# Side-chain replacements in a minibinder against a bacterial DUSAM domain-containing protein

Target sequence: MSDDLDWTPVRALARRVRAGERLTLTNEVRELLERTASEVGISKTDSALAIAGVETAEALLLECARRIKEGSDRLTDALYRAKRYRLSGNLDSARQEMRDVLAVEVVPHYREIAESQLEDLEDEP

Starting minibinder: MSKEEKLREKYIELAKQIIAKSGYKLTEEDKEIITRKTVESLLEIHKKFPDIFPEQLVLAAKQFVVMFYEMVMEEKARRAQ

Modelled complex:
């Protein structure tokens, strides 16, 4: 159910904290942070510890937002470069772009997209 | 109008805006070629990455416009030889 992901609230909250707003650590925000942390590959032990205090919850929020932003950038850049390679007939390099994503990506959602794209490219002659 | 047709129209408008702001000197025929190829590439990305953030989609669109502009100019240079 990957279309149930909605990282808009975490990204908006992270922008506010980066702008200097102190995080109001409500139960709703704790629940958002624990769910998002799981979605971006952060252990339950680490997220549970982080939401115990405002400063550590802010750090967790910013790390989640960082993983989301960097993973999305990495995947988008790789998809663009893979398209460029495909158009030039260099399928080996297009496949390598997806493998390079998988070598460093920890966010399951972005890994799944890269794996699916790699499968599609490996089926091409 | 289907969701896919609405998305295609959105990407057409995006590509046209990028081309208009680019400063490239293009015939209307070349603008149409670059727009069509950019839109096709964006639809491919959307199939694989439907939750791409809007700012990242705009960046990808700009990159595709540049790539297809370069391809159009290279084809014209080859024909002029």
């Amino acid at each position: 159910m990957s279309d149930d992901l909605d990282w808009t609230p975490v990204r908006a909250l992270a922008r506010r904290v980066r702008a200097g707003e102190r995080l109001t650590l409500t139960n709703e925000v704790r629940e958002l942070l624990e769910r998002t942390a799981s979605e971006v590959g952060i252990s339950k032990t680490d997220s549970a510890l982080a939401i115990a205090g405002v400063e550590t919850a802010e750090a967790l929020l910013l790390e989640c937002a960082r993983r989301i932003k960097e993973g999305s950038d990495r995947l988008t850049d790789a998809l663009y470069r893979a398209k460029r390679y495909r158009l030039s007939g260099n399928l080996d390099s297009a496949r390598q772009e997806m493998r390079d994503v998988l070598a460093v990506e920890v966010v399951p959602h972005y890994r799944e997209i890269a794996e699916s794209q790699l499968e599609d490219l490996e089926d091409e002659p | 109008m289907s969701k896919e047709e609405k998305l295609r129209e959105k990407y057409i408008e995006l590509a046209k805006q990028i081309i208009a702001k680019s400063g490239y000197k293009l015939t209307e025929e070349d603008k149409e070629i670059i727009t069509r190829k950019t839109v096709e590439s964006l639809l491919e990305i959307h199939k694989k990455f439907p939750d791409i953030f809007p700012e990242q989609l705009v960046l990808a669109a700009k990159q595709f416009v540049v790539m297809f502009y370069e391809m159009v100019m290279e084809e014209k240079a080859r024909r002029a030889q």

All structures and effects on binding here are a computer model's predictions, plausible but not measured.

## D51L+F53L

Both positions sit in the binder's loop between helices 2 and 3. D51 hydrogen-bonds to the target's H109, while F53 rests against target residues R11, I68 and S72. Predicted binding with D51L+F53L worsens sharply.

L51 touches the target's L5 and H109 but cannot form the hydrogen bond. L53 keeps the ring's neighbors, adding contact with target K69 and a backbone hydrogen bond with S72. Either the lost polar contact or the lost ring could be responsible.

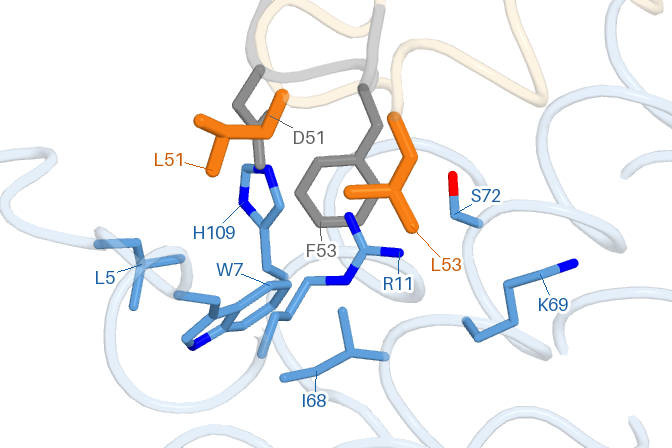
D51L+F53L near target R11, I68, S72 and H109, with old side chains in gray, new ones in orange and target residues in blue. Each close-up shows one of several predicted models, with close polar atoms joined by dashes; the text follows the consensus of the predictions, so the two can differ.

## S41W

S41, on binder helix 2, only grazes the target's K83. If the binder takes on S41W, its engagement with the target will likely be severely impaired. The mutant cannot be placed reliably on the target, and serine's faint contact does little to explain so large a loss.

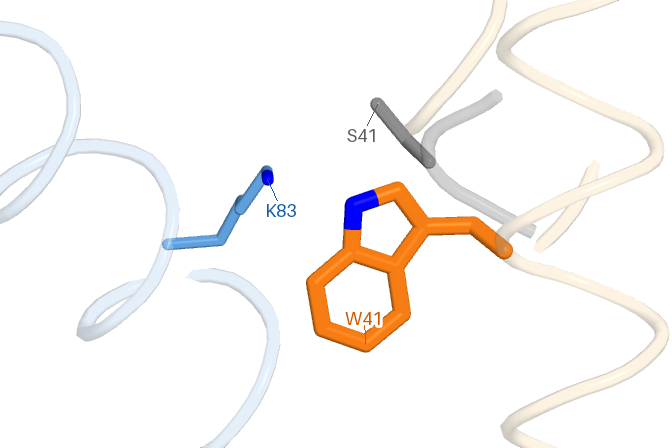
S41W beside target K83.

## Q56N

On binder helix 3, Q56 hydrogen-bonds to the target's S72 and D73. The Q56N mutant's predicted affinity rises above that of the starting sequence, and it becomes the working design.

Asparagine keeps both hydrogen bonds and now leans on target T76 in place of S72. With one fewer methylene, it may hold the same amide in position while giving up less flexibility.

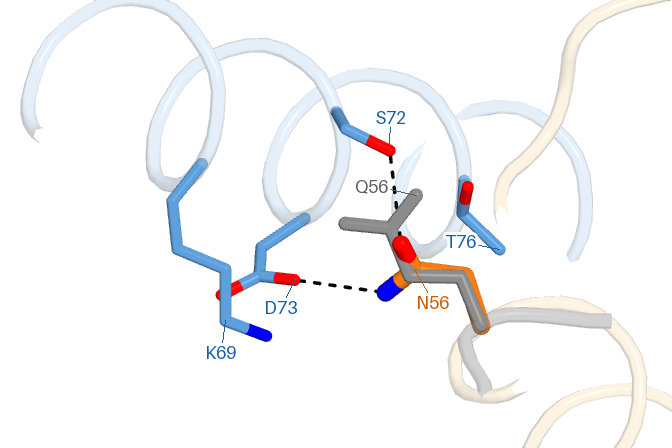
Q56N with target K69, S72, D73 and T76.

## Q63F

Further along helix 3, the binder's Q63 lies against the target's Y80. The computed effect of Q63F on binding is strongly detrimental. No dependable complex emerges. Pairing two aromatic rings can be favorable, but this spot may need a slimmer or more polar side chain.

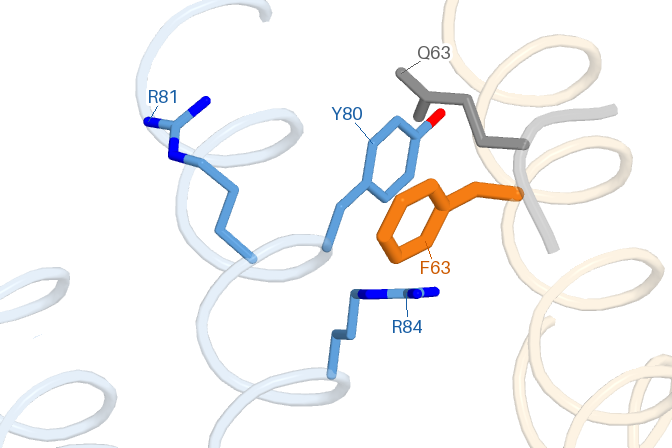
Q63F near target Y80, R81 and R84.

## F53Q

The binder's loop residue F53 covers target R11, I68 and S72. Modeling suggests that, with F53Q, the binder loses much of its affinity. Its placement becomes uncertain, perhaps because a flexible amide cannot match the broad nonpolar face that phenylalanine offers this patch.

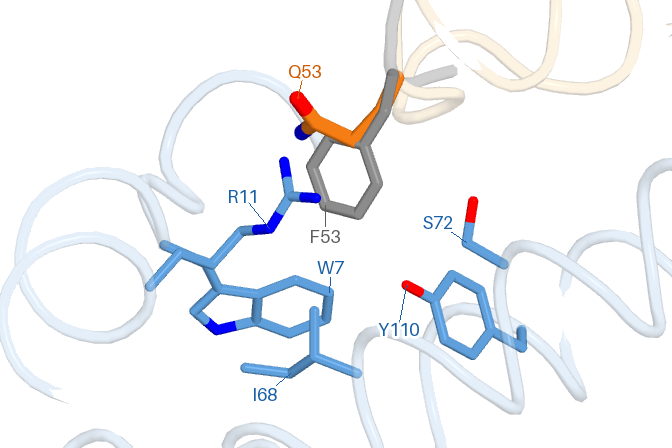
F53Q overlaid on the working design's pose, near target R11, I68 and S72.

## F53G

This replacement removes the binder's F53 side chain from target R11, I68 and S72 altogether. Binding with F53G is predicted to worsen greatly. The model settles on no clear arrangement. Glycine probably leaves the patch uncovered and may also loosen the loop.

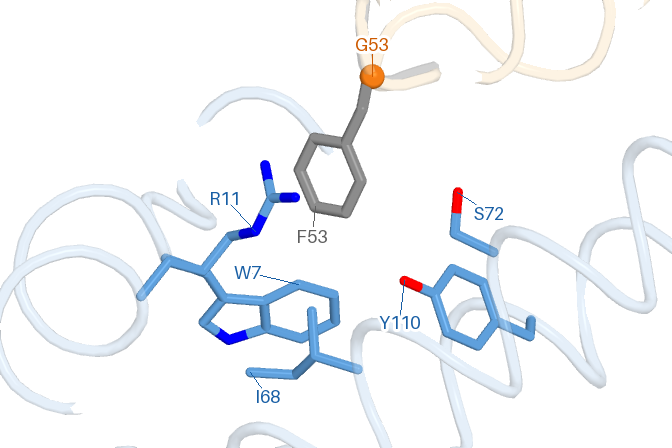
F53G overlaid on the working design's pose, near target W7, R11, I68 and S72.

## S41A

Alanine removes the hydroxyl from the binder's S41, which lightly brushes target K83. With S41A, engagement with the target is expected to be badly impaired.

Again there is no trustworthy structure. Since both tiny alanine and bulky tryptophan fare poorly, crowding alone is an unlikely cause. The hydroxyl may matter, though the contacts do not show how.

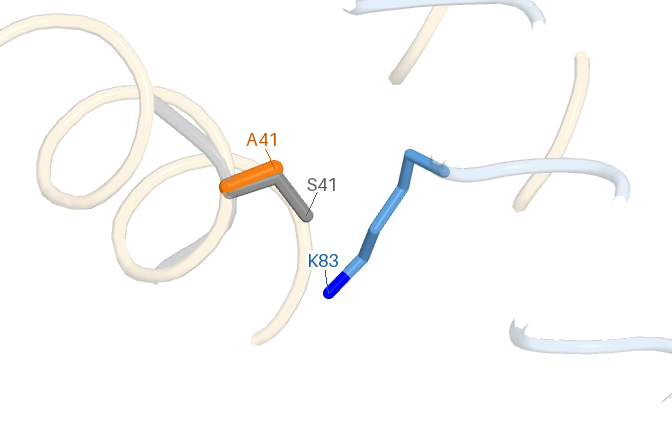
S41A overlaid on the working design's pose, beside target K83.

## I52A

In the working design, loop residue I52 presses against the target's T76. The I52A mutant's computed affinity sinks far below that of the working design.

Alanine only skims target R11 and Y110. Other contacts go too, including the salt bridge from binder E44 to target R86 and the contact between binder F49 and target S72. Isoleucine's bulk may help seat the loop and its surroundings.

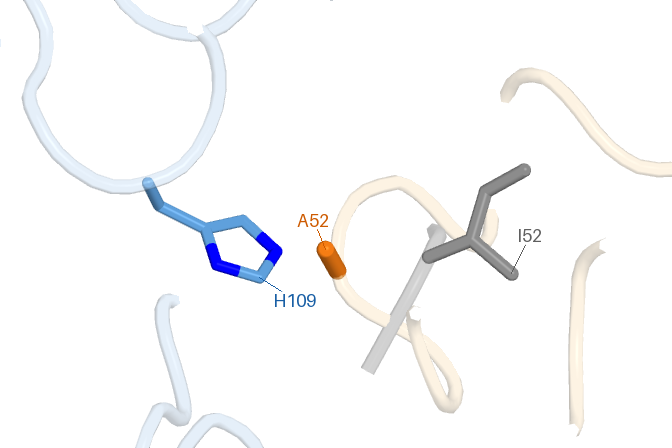
I52A near target H109, with the old binder overlaid on the new pose.

## F49V

F49, in the binder's loop, nestles among target S72, L75, L79, Y110 and I113. The predicted effect of F49V is highly unfavorable.

Valine reaches only S72 and L75 of that group. Despite some new contacts elsewhere, the binder's E44 and E55 lose their salt bridges to target R86 and R11, respectively. Valine seems too short to fill this largely hydrophobic pocket.

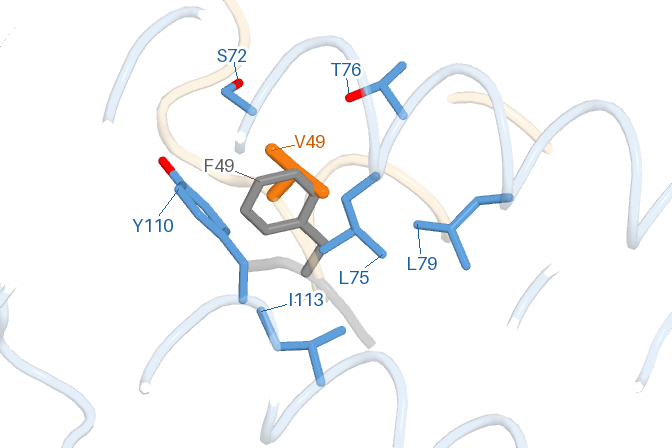
F49V among target S72, L75, L79, Y110 and I113.

## F53S+M67E

The binder's F53 contacts target R11, I68 and S72, while M67 on helix 3 lies against target R84 and L87. In the model, F53S+M67E costs the binder a great deal of affinity.

No reliable complex is available to inspect. Losing the ring could suffice, judging by the earlier F53 mutants, so the effect of putting a charge beside the target's L87 remains unknown.

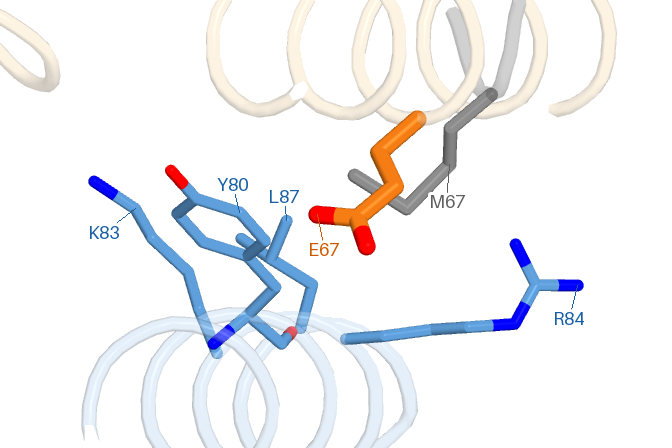
M67E near target Y80, K83, R84 and L87.

## I52L+Q63W

Binder loop residue I52 touches target T76, and Q63 on helix 3 touches target Y80. Modeled binding with I52L+Q63W deteriorates markedly.

The binder's position is unresolved. Tryptophan may share phenylalanine's difficulty at position 63, but leucine's different branching could also disturb the loop.

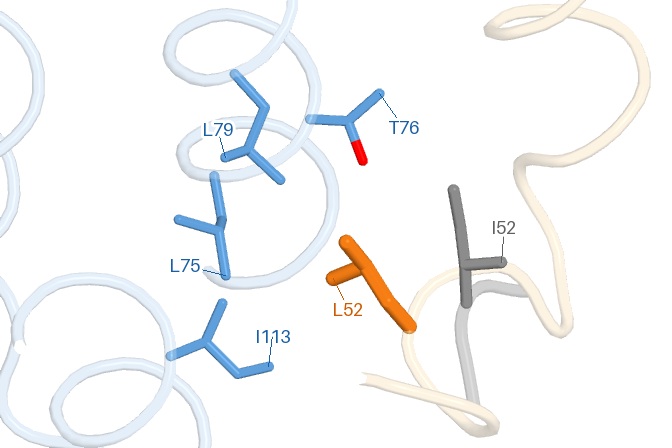
I52L near target L75, T76, L79 and I113.

## N56T

The working design's N56 hydrogen-bonds to target S72 and D73 and rests on T76. If the binder takes on N56T, its engagement is expected to be much weaker.

Threonine keeps the contacts with target D73 and T76 but drops the bond to S72. Both asparagine and glutamine bridge the two polar partners, which suggests that an amide does a job here that a short hydroxyl side chain cannot.

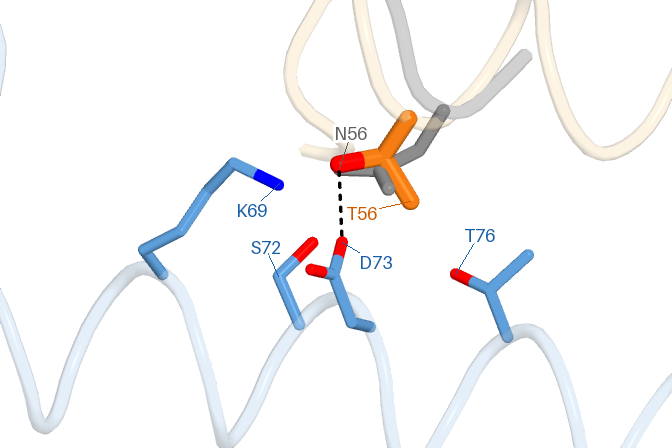
N56T with target K69, S72, D73 and T76.

## F49I

Isoleucine replaces the binder's F49 in the pocket lined by target S72, L75, L79, Y110 and I113. The F49I mutant's predicted affinity stays about level with the working design, which keeps its phenylalanine.

I49 contacts target L75, L79 and I113, the last two of which valine misses. Sufficient hydrophobic reach therefore appears to matter more here than aromaticity.

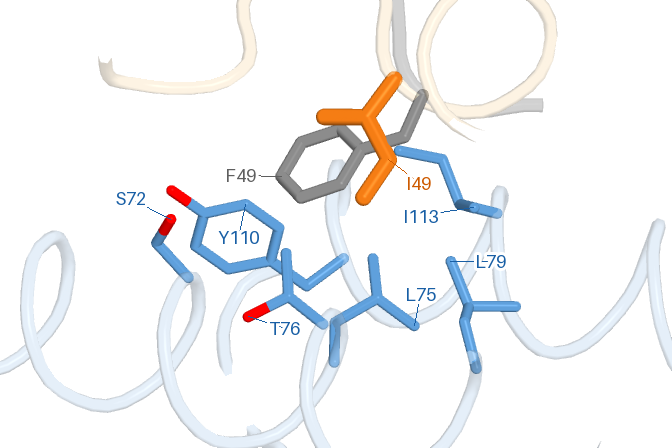
F49I among target S72, L75, L79, Y110 and I113.

## F49I+Q63F

This mutant changes both the binder's F49, in the pocket around target L75 and L79, and its Q63, next to target Y80. The computed effect on binding is severely detrimental.

The complex cannot be modeled with confidence. Q63F is the likely cause, since it is damaging alone, whereas F49I alone is tolerated.

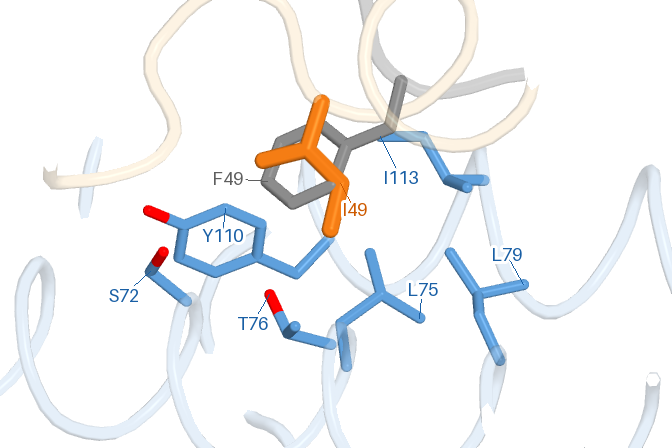
F49I in the double mutant, near target L75, L79 and I113.

## K48N+L59K

K48, at the end of binder helix 2, forms a salt bridge with target D120 and a hydrogen bond with Q117. The binder's L59, on helix 3, has no lasting target contact. Modeling suggests that the binder gains affinity with K48N+L59K, and both replacements join Q56N in the working design.

N48 gives up the salt bridge but still hydrogen-bonds to target Q117. K59 forms a new salt bridge with target D77, and binder N56 settles against target S72. Pairing a lysine with that acidic residue is a plausible source of the gain, but neither replacement is tested alone.

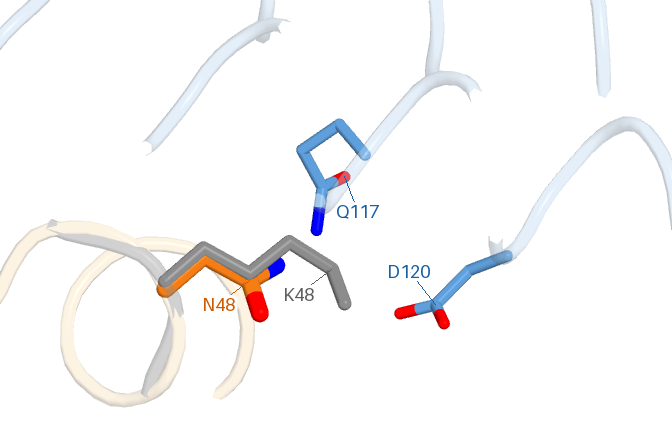
K48N beside target Q117 and D120.

## P50F+E55F

The binder's loop residue P50 makes no consistent target contact, while E55 on helix 3 forms a salt bridge with target R11. Predicted binding with P50F+E55F falls steeply.

The binder shifts, with F50 against target H109 and F55 only just reaching S72. The salt bridge is gone, as is binder D51's hydrogen bond to target H109. Losing the charge pair, proline's rigidity or both may be to blame.

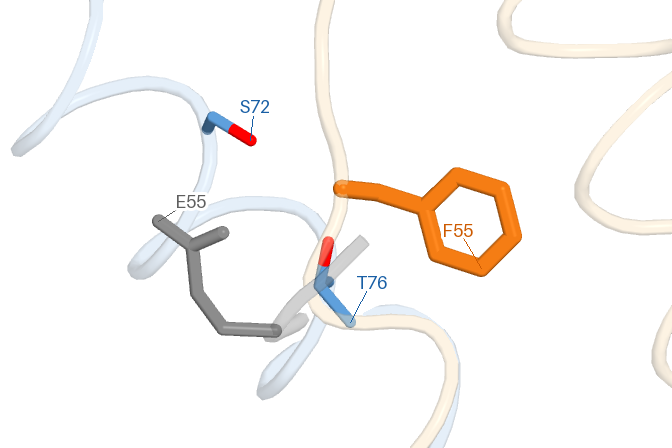
E55F near target S72 and T76, with the old binder overlaid on the new pose.

## E70H

E70, on binder helix 3, forms a salt bridge with target R84. With E70H, engagement is predicted to be roughly preserved, and the working design keeps E70.

Histidine finds no stable partner on the target. The salt bridge thus seems dispensable, as charge pairs exposed to water often are.

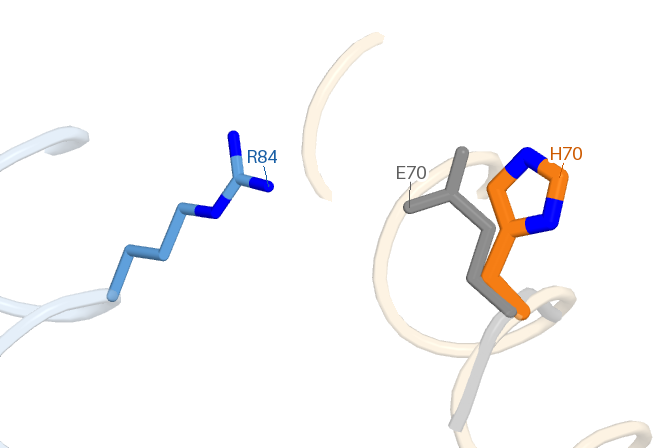
E70H beside target R84.

## E44Y+P50L

On binder helix 2, E44 pairs with the positive charges of target K83 and R86, while the loop's P50 has no regular partner. The E44Y+P50L mutant's modeled affinity drops far below that of the working design.

The binder moves on the target. Y44 hydrogen-bonds to target Q117, which binder N48 lets go, and L50 grazes target S2. The lost salt bridges are a likely cost, though removing the proline may contribute.

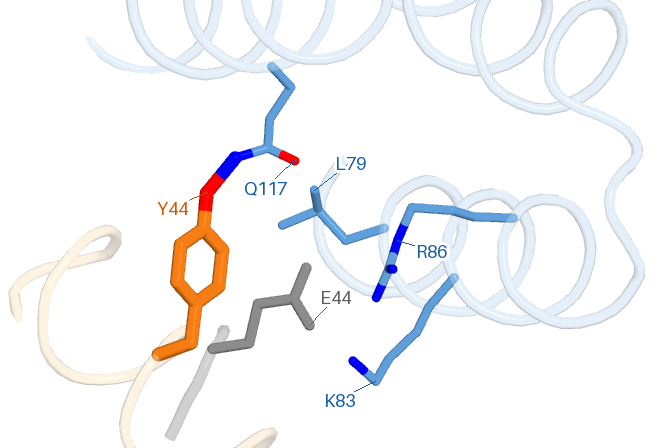
E44Y with target L79, K83, R86 and Q117.

## F49P+F53H

Both phenylalanines of the binder's loop change here: F49, in the pocket around target L75, L79 and I113, and F53, on target R11, I68 and S72. The predicted effect of F49P+F53H is very harmful.

P49 loses steady contact with the target, and the binder shifts. H53 stays on its patch and adds a hydrogen bond to target R11. The vacated pocket probably matters, but the two effects cannot be separated.

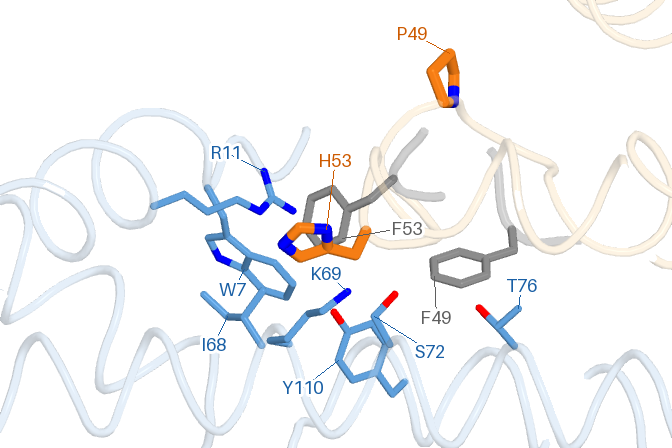
F49P+F53H near target R11, I68, S72 and Y110.

## The final design: K48N+Q56N+L59K

The best design in the series carries K48N+Q56N+L59K. Its predicted binding is far better than that of the starting minibinder, and its interface is modeled with confidence.

Final sequence: MSKEEKLREKYIELAKQIIAKSGYKLTEEDKEIITRKTVESLLEIHKNFPDIFPENLVKAAKQFVVMFYEMVMEEKARRAQ

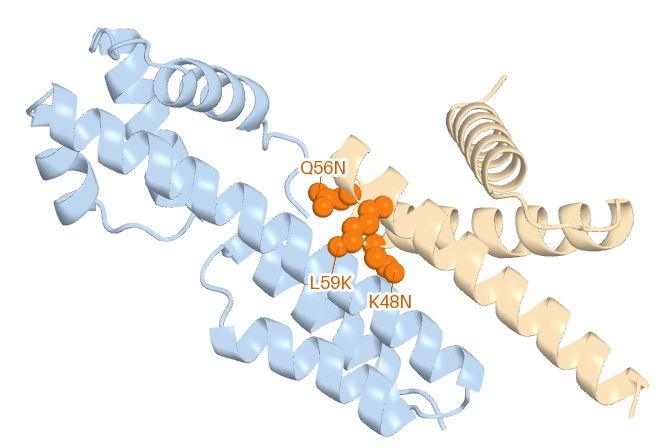
The final complex, with the target in pale blue, the binder in pale orange and the side chains from K48N+Q56N+L59K as orange spheres.

## What this target wants from a binder

The predictions favor a binder loop with substantial hydrophobic side chains. Position 49 needs to reach target L75, L79 and I113, as phenylalanine and isoleucine do. Position 53 does best with phenylalanine over target R11, I68 and S72, and position 52 prefers isoleucine to alanine.

Around that loop, the favored design matches polar partners closely. An amide at binder position 56, preferably asparagine, bridges target S72 and D73. Binder N48 and K59, favored as a pair, meet target Q117 and D77. The binder's acidic E44, D51 and E55 face target K83 and R86, H109, and R11, respectively. They and binder P50 look worth keeping, although the evidence comes only from double mutants.

Along helix 3, the binder's F64, M67, F68 and M71 cover the target surface from Y80 to L87, with their individual contributions untested. The nearby binder position 70 tolerates histidine.

The predictions argue against shrinking the loop's hydrophobic residues, making position 53 polar, placing an aromatic ring at 63 or trading the amide at 56 for threonine. They also favor leaving the binder's S41 alone, however slight its contact with the target appears.